Redesigning a minibinder against an electron transfer flavoprotein domain

Our target is a Micrococcales protein containing an electron transfer flavoprotein alpha subunit C-terminal domain: MLERVPHASDGRPSLADATIVVAGGRGLEGDLSPVRALADALGGAVGATRDIVEEGWIGHETMVGQTGTMIAPRLYVGAGISGAPHHRLGMQAAEVIVAINLDADAPIMEIADVAIVGDAAAVLTQVVDALAARRAH

Our starting binder has 67 residues: LSEEQMEISKLILSALGVSIEEFERKVEEALEEEESEWIVLEFPALLGGRWQTIRMRLRKDPRRRRQ

Structure prediction before any mutation:
């Protein structure tokens, strides 16, 4: 494995260059810890919608969309994101889109390749726990 | 269905207590019988400490989305 070049501010890949992006939205109700944990477990970057950045839940460097960073990762995982037009334009080039949302009719579910109707925080937390268990001996 | 789509689906579903064998069987059955752009599946899953039915949709051809 070639040495990874970490992003200086948080030790993750740069959002613009990441092959995996795990993004959070208003559906996470202020707790982005599952998003950060899954991004770290997968070696990806953290993304966010504009509205939660404006609420101060997470830094502006994570904003995905026409008003932030345009991305084209191999894998995008969106947790609790409805999918405003400018957000979708910023990430729709992803090779595989996973969307997890309680609202089956959220616009991002329409562009997802894998759509799961459920509690996004619980899903991500359980995936993180499962990955951690695989590493434990 | 792409390899990446299936790999991430299996990771998520196994973390939710869903049998991967059952998932694969349901996908195979749905591909034979469904005519839509999507495969729609439901599973009993363990989520937040409770068994509940979750609904999943898989896009049959992710490349068509990117056109």
């Amino acid at each position: 494995m070639l040495e990874r070049v970490p992003h200086a501010s948080d030790g993750r890949p740069s959002l613009a260059d990441a092959t995996i992006v795990v993004a959070g939205g208003r559906g996470l109700e202020g707790d982005l810890s599952p998003v950060r944990a899954l991004a770290d477990a997968l070696g990806g970057a953290v993304g966010a919608t504009r509205d939660i950045v404006e609420e101060g839940w997470i830094g502006h460097e994570t904003m995905v969309g026409q008003t932030g960073t345009m991305i084209a990762p191999r894998l995008y995982v969106g947790a609790g994101i409805s999918g405003a037009p400018h957000h979708r334009l910023g990430m729709q080039a992803a090779e595989v889109i996973v969307a997890i949302n309680l609202d089956a009719d959220a616009p991002i579910m329409e562009i997802a390749d894998v759509a799961i109707v459920g509690d996004a925080a619980a899903v991500l937390t359980q995936v993180v726990d499962a990955l951690a268990a695989r590493r434990a001996h | 269905l792409s390899e990446e789509q299936m790999e991430i689906s299996k990771l998520i579903l196994s973390a939710l207590g869903v049998s991967i064998e059952e998932f694969e069987r349901k996908v195979e059955e749905a591909l034979e019988e469904e005519e839509s752009e999507w495969i729609v599946l439901e599973f009993p899953a363990l989520l937040g400490g409770r068994w509940q039915t979750i609904r999943m949709r898989l896009r049959k051809d992710p490349r068509r989305r990117r056109q």

Let's begin with the site. The binder's second strand pairs with the target backbone from D113 to V117. Its first helix covers a hydrophobic patch that includes V98, I116 and V127, while its tail reaches the loop around E95. Throughout, residues numbered 74 and above are the target's, and lower numbers are the binder's. Nobody has measured binding here; both structures and outcomes are computed. Each variant builds on the best so far, the working design.

We start with three replacements: Q to R at position 5, R to S at position 55 and L to E at position 58. Q5 and L58 touch V114, and R55 pairs with V117. The predicted change in binding is a large decrease. S55 keeps the pairing, but R5 loses a hydrogen bond to D113, and E58 puts a charge against hydrophobic V114, which is plausibly costly.

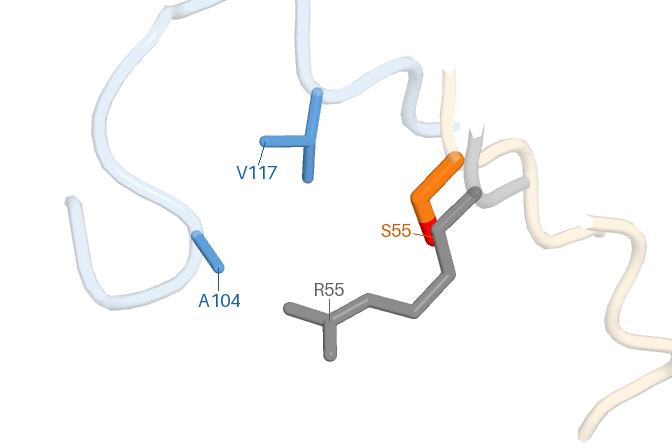
R to S at position 55 near A104 and V117, with the old side chain gray, the new one orange and target residues blue. Dashes in these pictures mark polar contacts in a single prediction; the discussion ignores those that don't recur across predictions.

Next come E to Y at position 4, W to R at position 38 and R to V at position 65. E4 forms a salt bridge with R74, W38 touches A112, and R65 bonds to D113 and several loop backbones. Against the working design, this variant likely ties on binding. V65 lets go, but Y4 meets R74, L75 and V96, and R38 bridges to E110. Gains may offset losses.

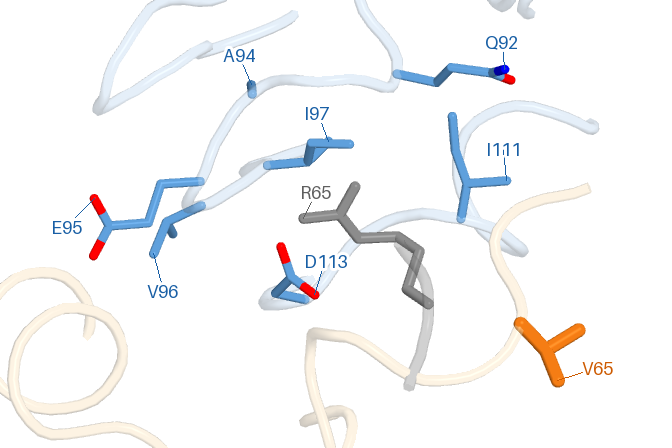
R to V at position 65, with target Q92, E95, I111 and D113.

Now take I to V at position 8, W to I at position 38 and I to L at position 54. The old residues touch V98, A112 and, faintly, V117, respectively. For this binder, the combination is predicted to help binding, and it becomes the working design. I38 makes no lasting contact, but V8 adds L75 and L54 settles against I116. A better hydrophobic fit may explain it, though no replacement can be credited alone.

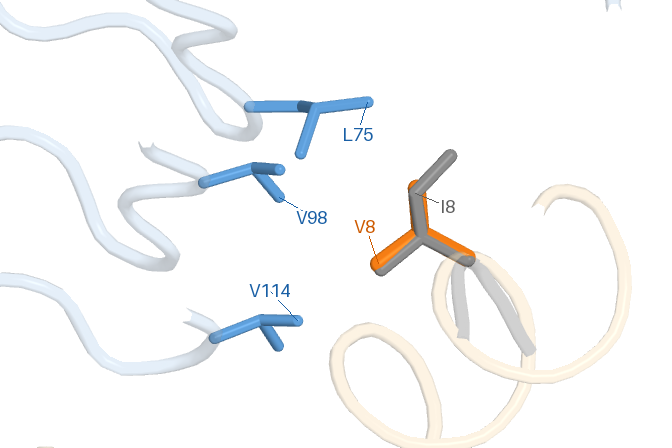
I to V at position 8, with target L75, V98 and V114.

Consider S to V at position 9, L to E at position 11 and R to F at position 59. S9 grazes V114, L11 rests on V127 and L131, and R59 bonds to E110, A112 and D113. Probably, this leaves the binder holding far less tightly. V9 contacts V114, but E11 loses V127 and F59 only brushes D113. The likely costs are a charge on a greasy surface and the loss of arginine's polar network.

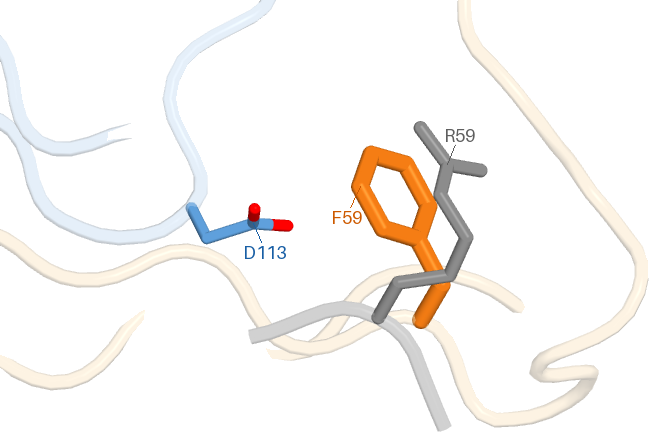
R to F at position 59 beside target D113, with the old binder overlaid on the new pose.

Then we have I to V at position 12, A to L at position 15 and R to L at position 65. I12 touches I116 and V127, A15 meets Q126 and V127, and R65 holds the loops. With these present, the grip is expected to loosen sharply. L15 reaches A130, L131 and R134 but loses its backbone bond to Q126, while V12 and L65 merely skim the target. Shifting bulk along the helix may unseat it.

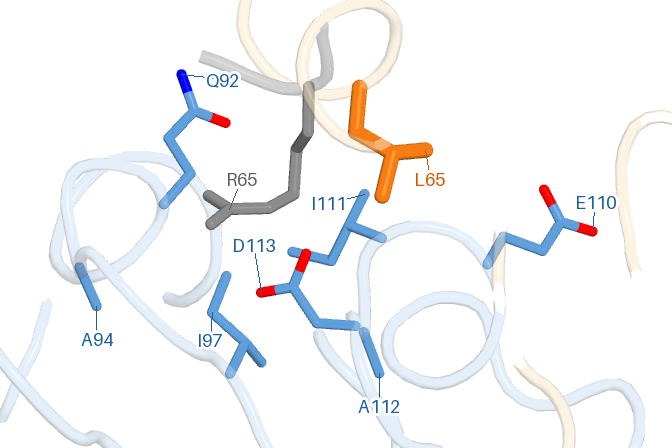
R to L at position 65, with target E110, I111, A112 and D113.

Another variant has L to Q at position 11, R to H at position 59 and R to K at position 65. L11 covers V127 and L131, and both arginines bridge to D113. The model suggests a much weaker binder. Q11 and K65 disengage, and H59 keeps two hydrogen bonds but no salt bridge. Lysine's charge alone apparently cannot reproduce arginine's multiple bonds.

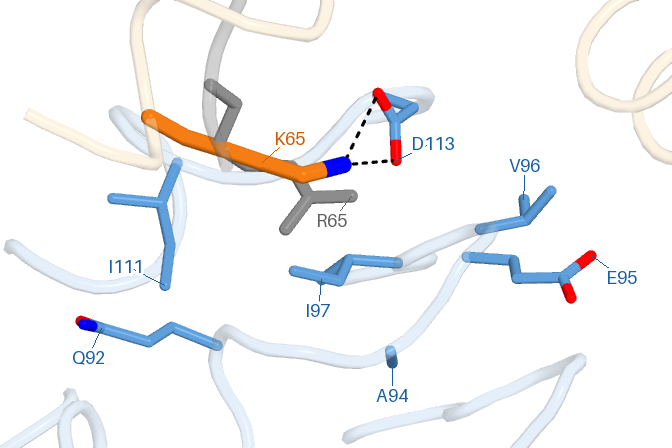
R to K at position 65, with target Q92, A94, E95 and D113.

We turn to E to K at position 4, V to L at position 8 and L to H at position 54. E4 bridges to R74, V8 touches L75 and V98, and L54 touches I116. Computed binding falls steeply. No reliable pose emerges, so repulsion from R74, crowding and poorer hydrophobic packing are only guesses.

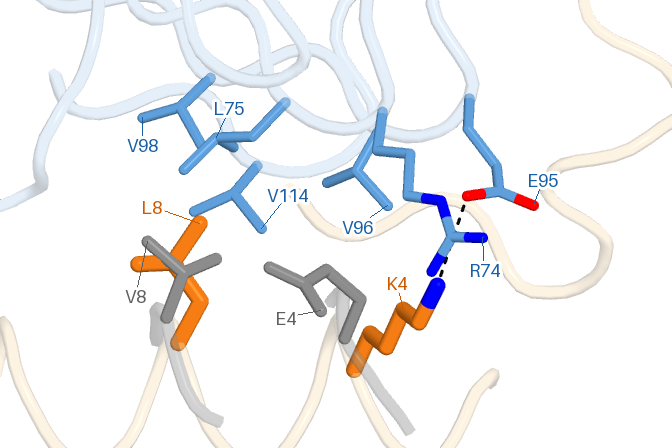
E to K at position 4 and V to L at position 8, with target R74, L75 and V98.

Next are L to F at position 47, L to M at position 58 and R to P at position 65. L47, on the first strand, covers A122 and V123; L58 covers V114, and R65 holds the loops. This variant likely loses heavily on binding. F47 gives up A122, M58 hardly reaches V114, and P65 detaches. Neighboring R66 picks up I97 and I111, seemingly too little compensation.

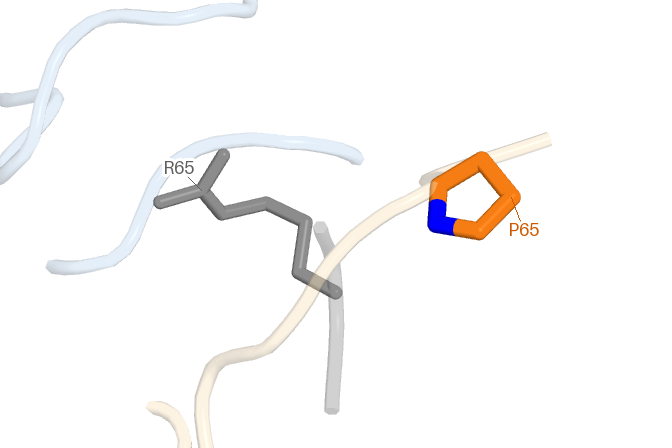
R to P at position 65, with the old binder overlaid on the new pose and no target residue near enough to draw.

Now try L to F at position 16, R to W at position 55 and R to V at position 66. L16 touches V123 and Q126, R55 lies against V117, and R66 brushes the E95 loop. Together they are predicted to hinder binding greatly. F16 keeps both partners, W55 retains only its backbone bond, and V66 is free. The bulky rings may disturb the first helix, where E4, Q5 and I12 lose some packing.

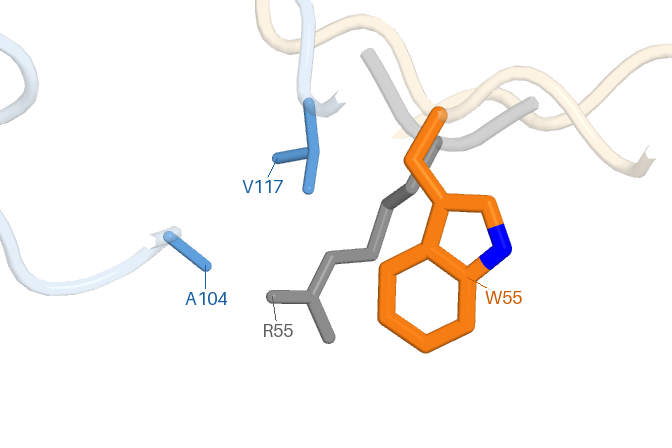
R to W at position 55, with target A104 and V117.

Here are S to A at position 9, L to F at position 46 and R to T at position 55. S9 grazes V114, while the backbones of L46 and R55 bond to Q126 and V117. Probably, the binder holds about as tightly as before, so the working design stays. All those contacts persist, presumably because backbone bonds can tolerate different side chains.

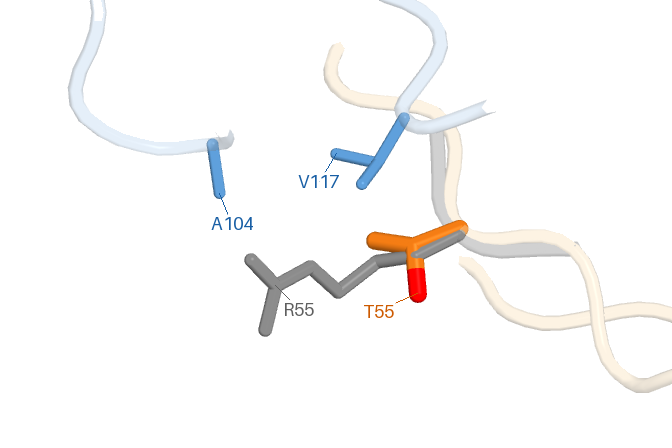
R to T at position 55, with target A104 and V117.

Take L to I at position 11, L to Y at position 54 and L to F at position 58. L11 rests on V127 and L131, L54 on I116, and L58 on V114. With these replacements, the modelled hold loosens drastically. The pose is too uncertain to read, but since the side chains remain largely hydrophobic, shape may be the problem.

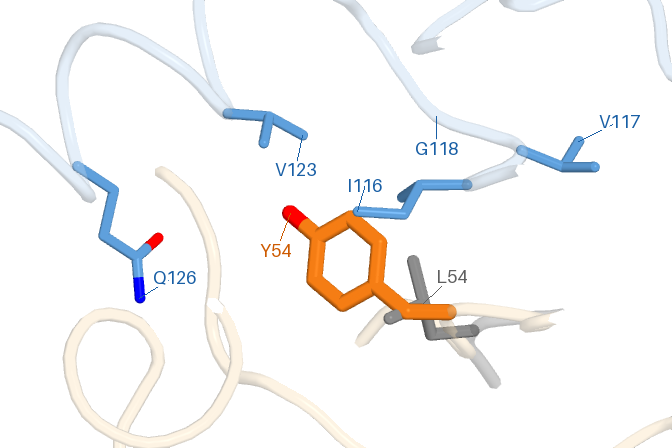
L to Y at position 54, with target I116, V117 and V123.

We move to A to Y at position 15, L to D at position 47 and R to K at position 65. A15 meets Q126 and V127, L47 covers A122 and V123, and R65 holds the loops. These may make the binder far weaker. Y15 reaches toward R134 but loses Q126, D47 and K65 lose contact, and the pose shifts. The large tyrosine could be displacing the binder, and aspartate is ill suited to a nonpolar patch.

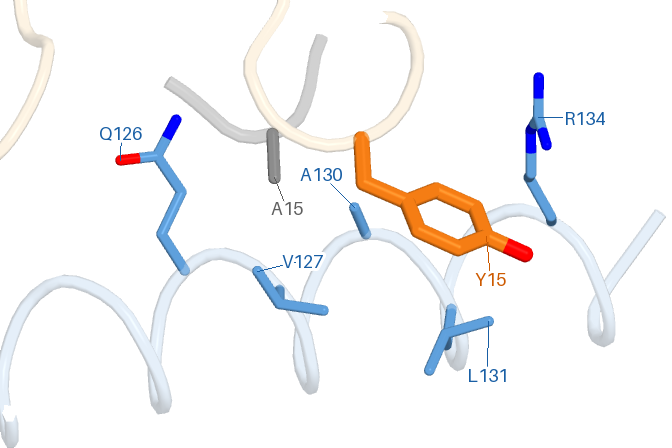
A to Y at position 15, with target Q126, V127, L131 and R134.

Next come S to G at position 36, L to F at position 46 and R to T at position 55. S36 sits in a loop without steady target contact; L46 and R55 bond to Q126 and V117. The predicted change in binding is an increase, and this becomes the working design. Both backbone bonds remain, M56 gains V114, and L16 loses V123. F46 and T55 earlier tied alongside A9, which points toward G36. Contacts don't explain why, though glycine might relax the loop.

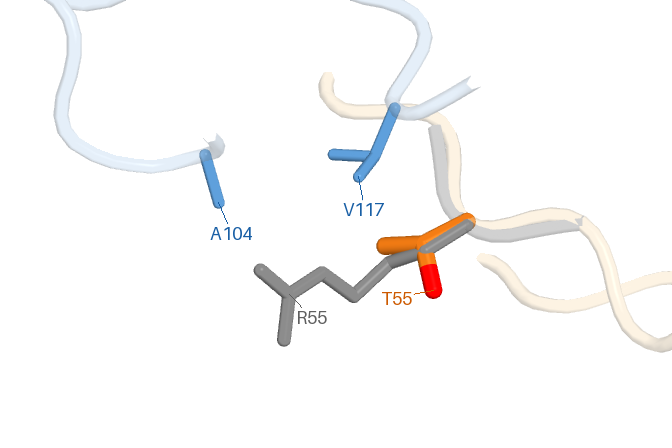
R to T at position 55, beside target A104 and V117.

Consider E to A at position 4, E to R at position 29 and P to E at position 44. Of the old residues, only E4 engages the target, at R74 and V96. Against the working design, this likely ties on binding. A4 just brushes V96 and the others stay clear, suggesting that the R74 salt bridge is dispensable.

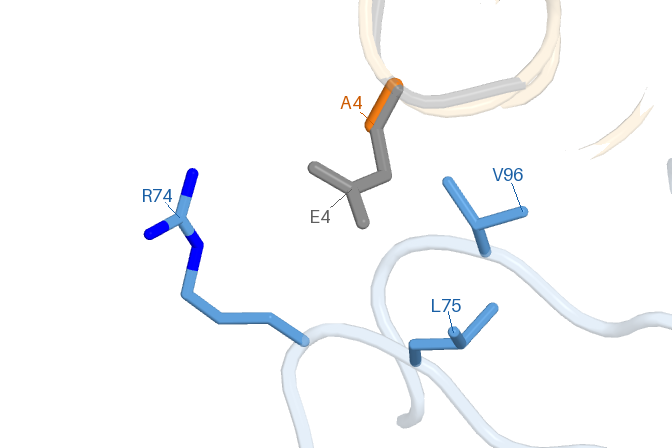
E to A at position 4, with target R74, L75 and V96.

Then come Q to L at position 5, V to T at position 8 and R to M at position 57. Q5 bonds to D113, V8 touches L75 and V98, and R57 bonds to A104 and A115. This set is predicted to hinder binding. L5 still packs and M57 still pairs with A115, but both side-chain hydrogen bonds vanish, and the more polar T8 scarcely reaches V98. Any of these losses could contribute.

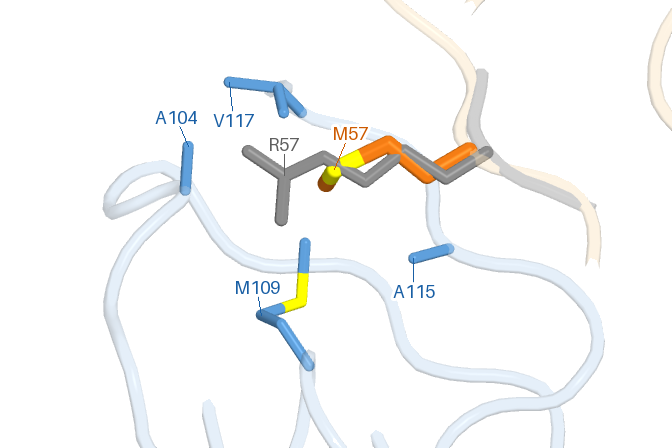
R to M at position 57, with target A104, M109 and A115.

Now take E to K at position 32, E to P at position 35 and G to D at position 48. Only G48, in a loop, contacts the target, through a backbone bond to Q126. Probably, binding stays about as tight. D48 keeps that bond and adds packing against A122, perhaps offset by repulsion from nearby D119.

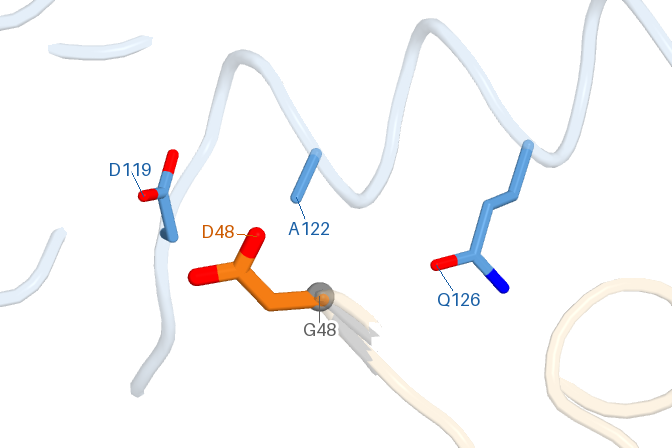
G to D at position 48, with target D119, A122 and Q126.

Another variant combines S to A at position 9, G to Q at position 17 and G to D at position 48. S9 grazes V114, G17 has no steady partner, and G48 bonds to Q126. With these present, the grip is expected to stay about the same. A9 rests on V114, Q17 stays free, and D48 again lies by A122 and D119, so small effects may cancel.

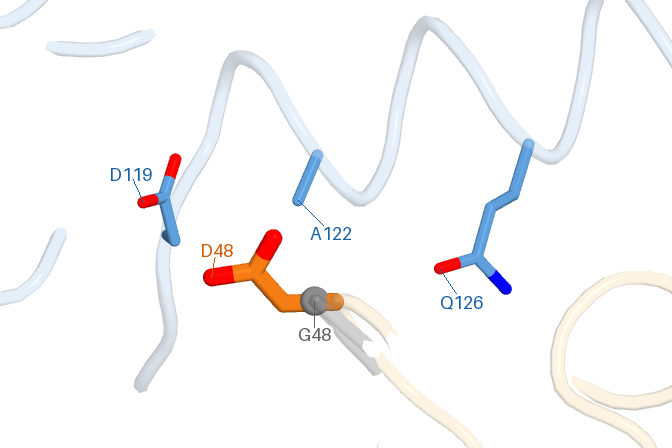
G to D at position 48, beside target D119, A122 and Q126.

The best design overall, predicted to bind better than the start, carries V8, G36, I38, F46, L54 and T55: LSEEQMEVSKLILSALGVSIEEFERKVEEALEEEEGEIIVLEFPAFLGGRWQTLTMRLRKDPRRRRQ

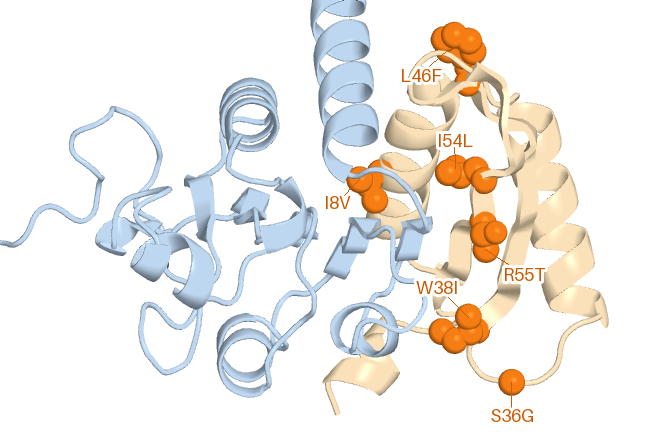
The final complex, with the target pale blue, the binder pale orange and side chains that differ from the start as orange spheres.

So what does this target want? Remembering that replacements come in groups, the predictions favor a binder strand whose backbone at positions 55, 57 and 59 pairs with target V117, A115 and D113. Threonine suffices at 55, while arginines at 57 and 59 add side-chain hydrogen bonds. Arginine also suits position 65, although one variant with new contacts elsewhere ties without it.

The predictions also favor modest aliphatic side chains on the hydrophobic face: V8, L11 and I12 on the helix, and L47, L54 and L58 on the strands, supported by M56. They favor a small alanine at 15 and possibly glycine at 36, while position 4 tolerates alanine or tyrosine. They argue against acids at 11, 47 and 58, polar residues at 8 and 11, and bulky rings at 15, 54, 55 and 58.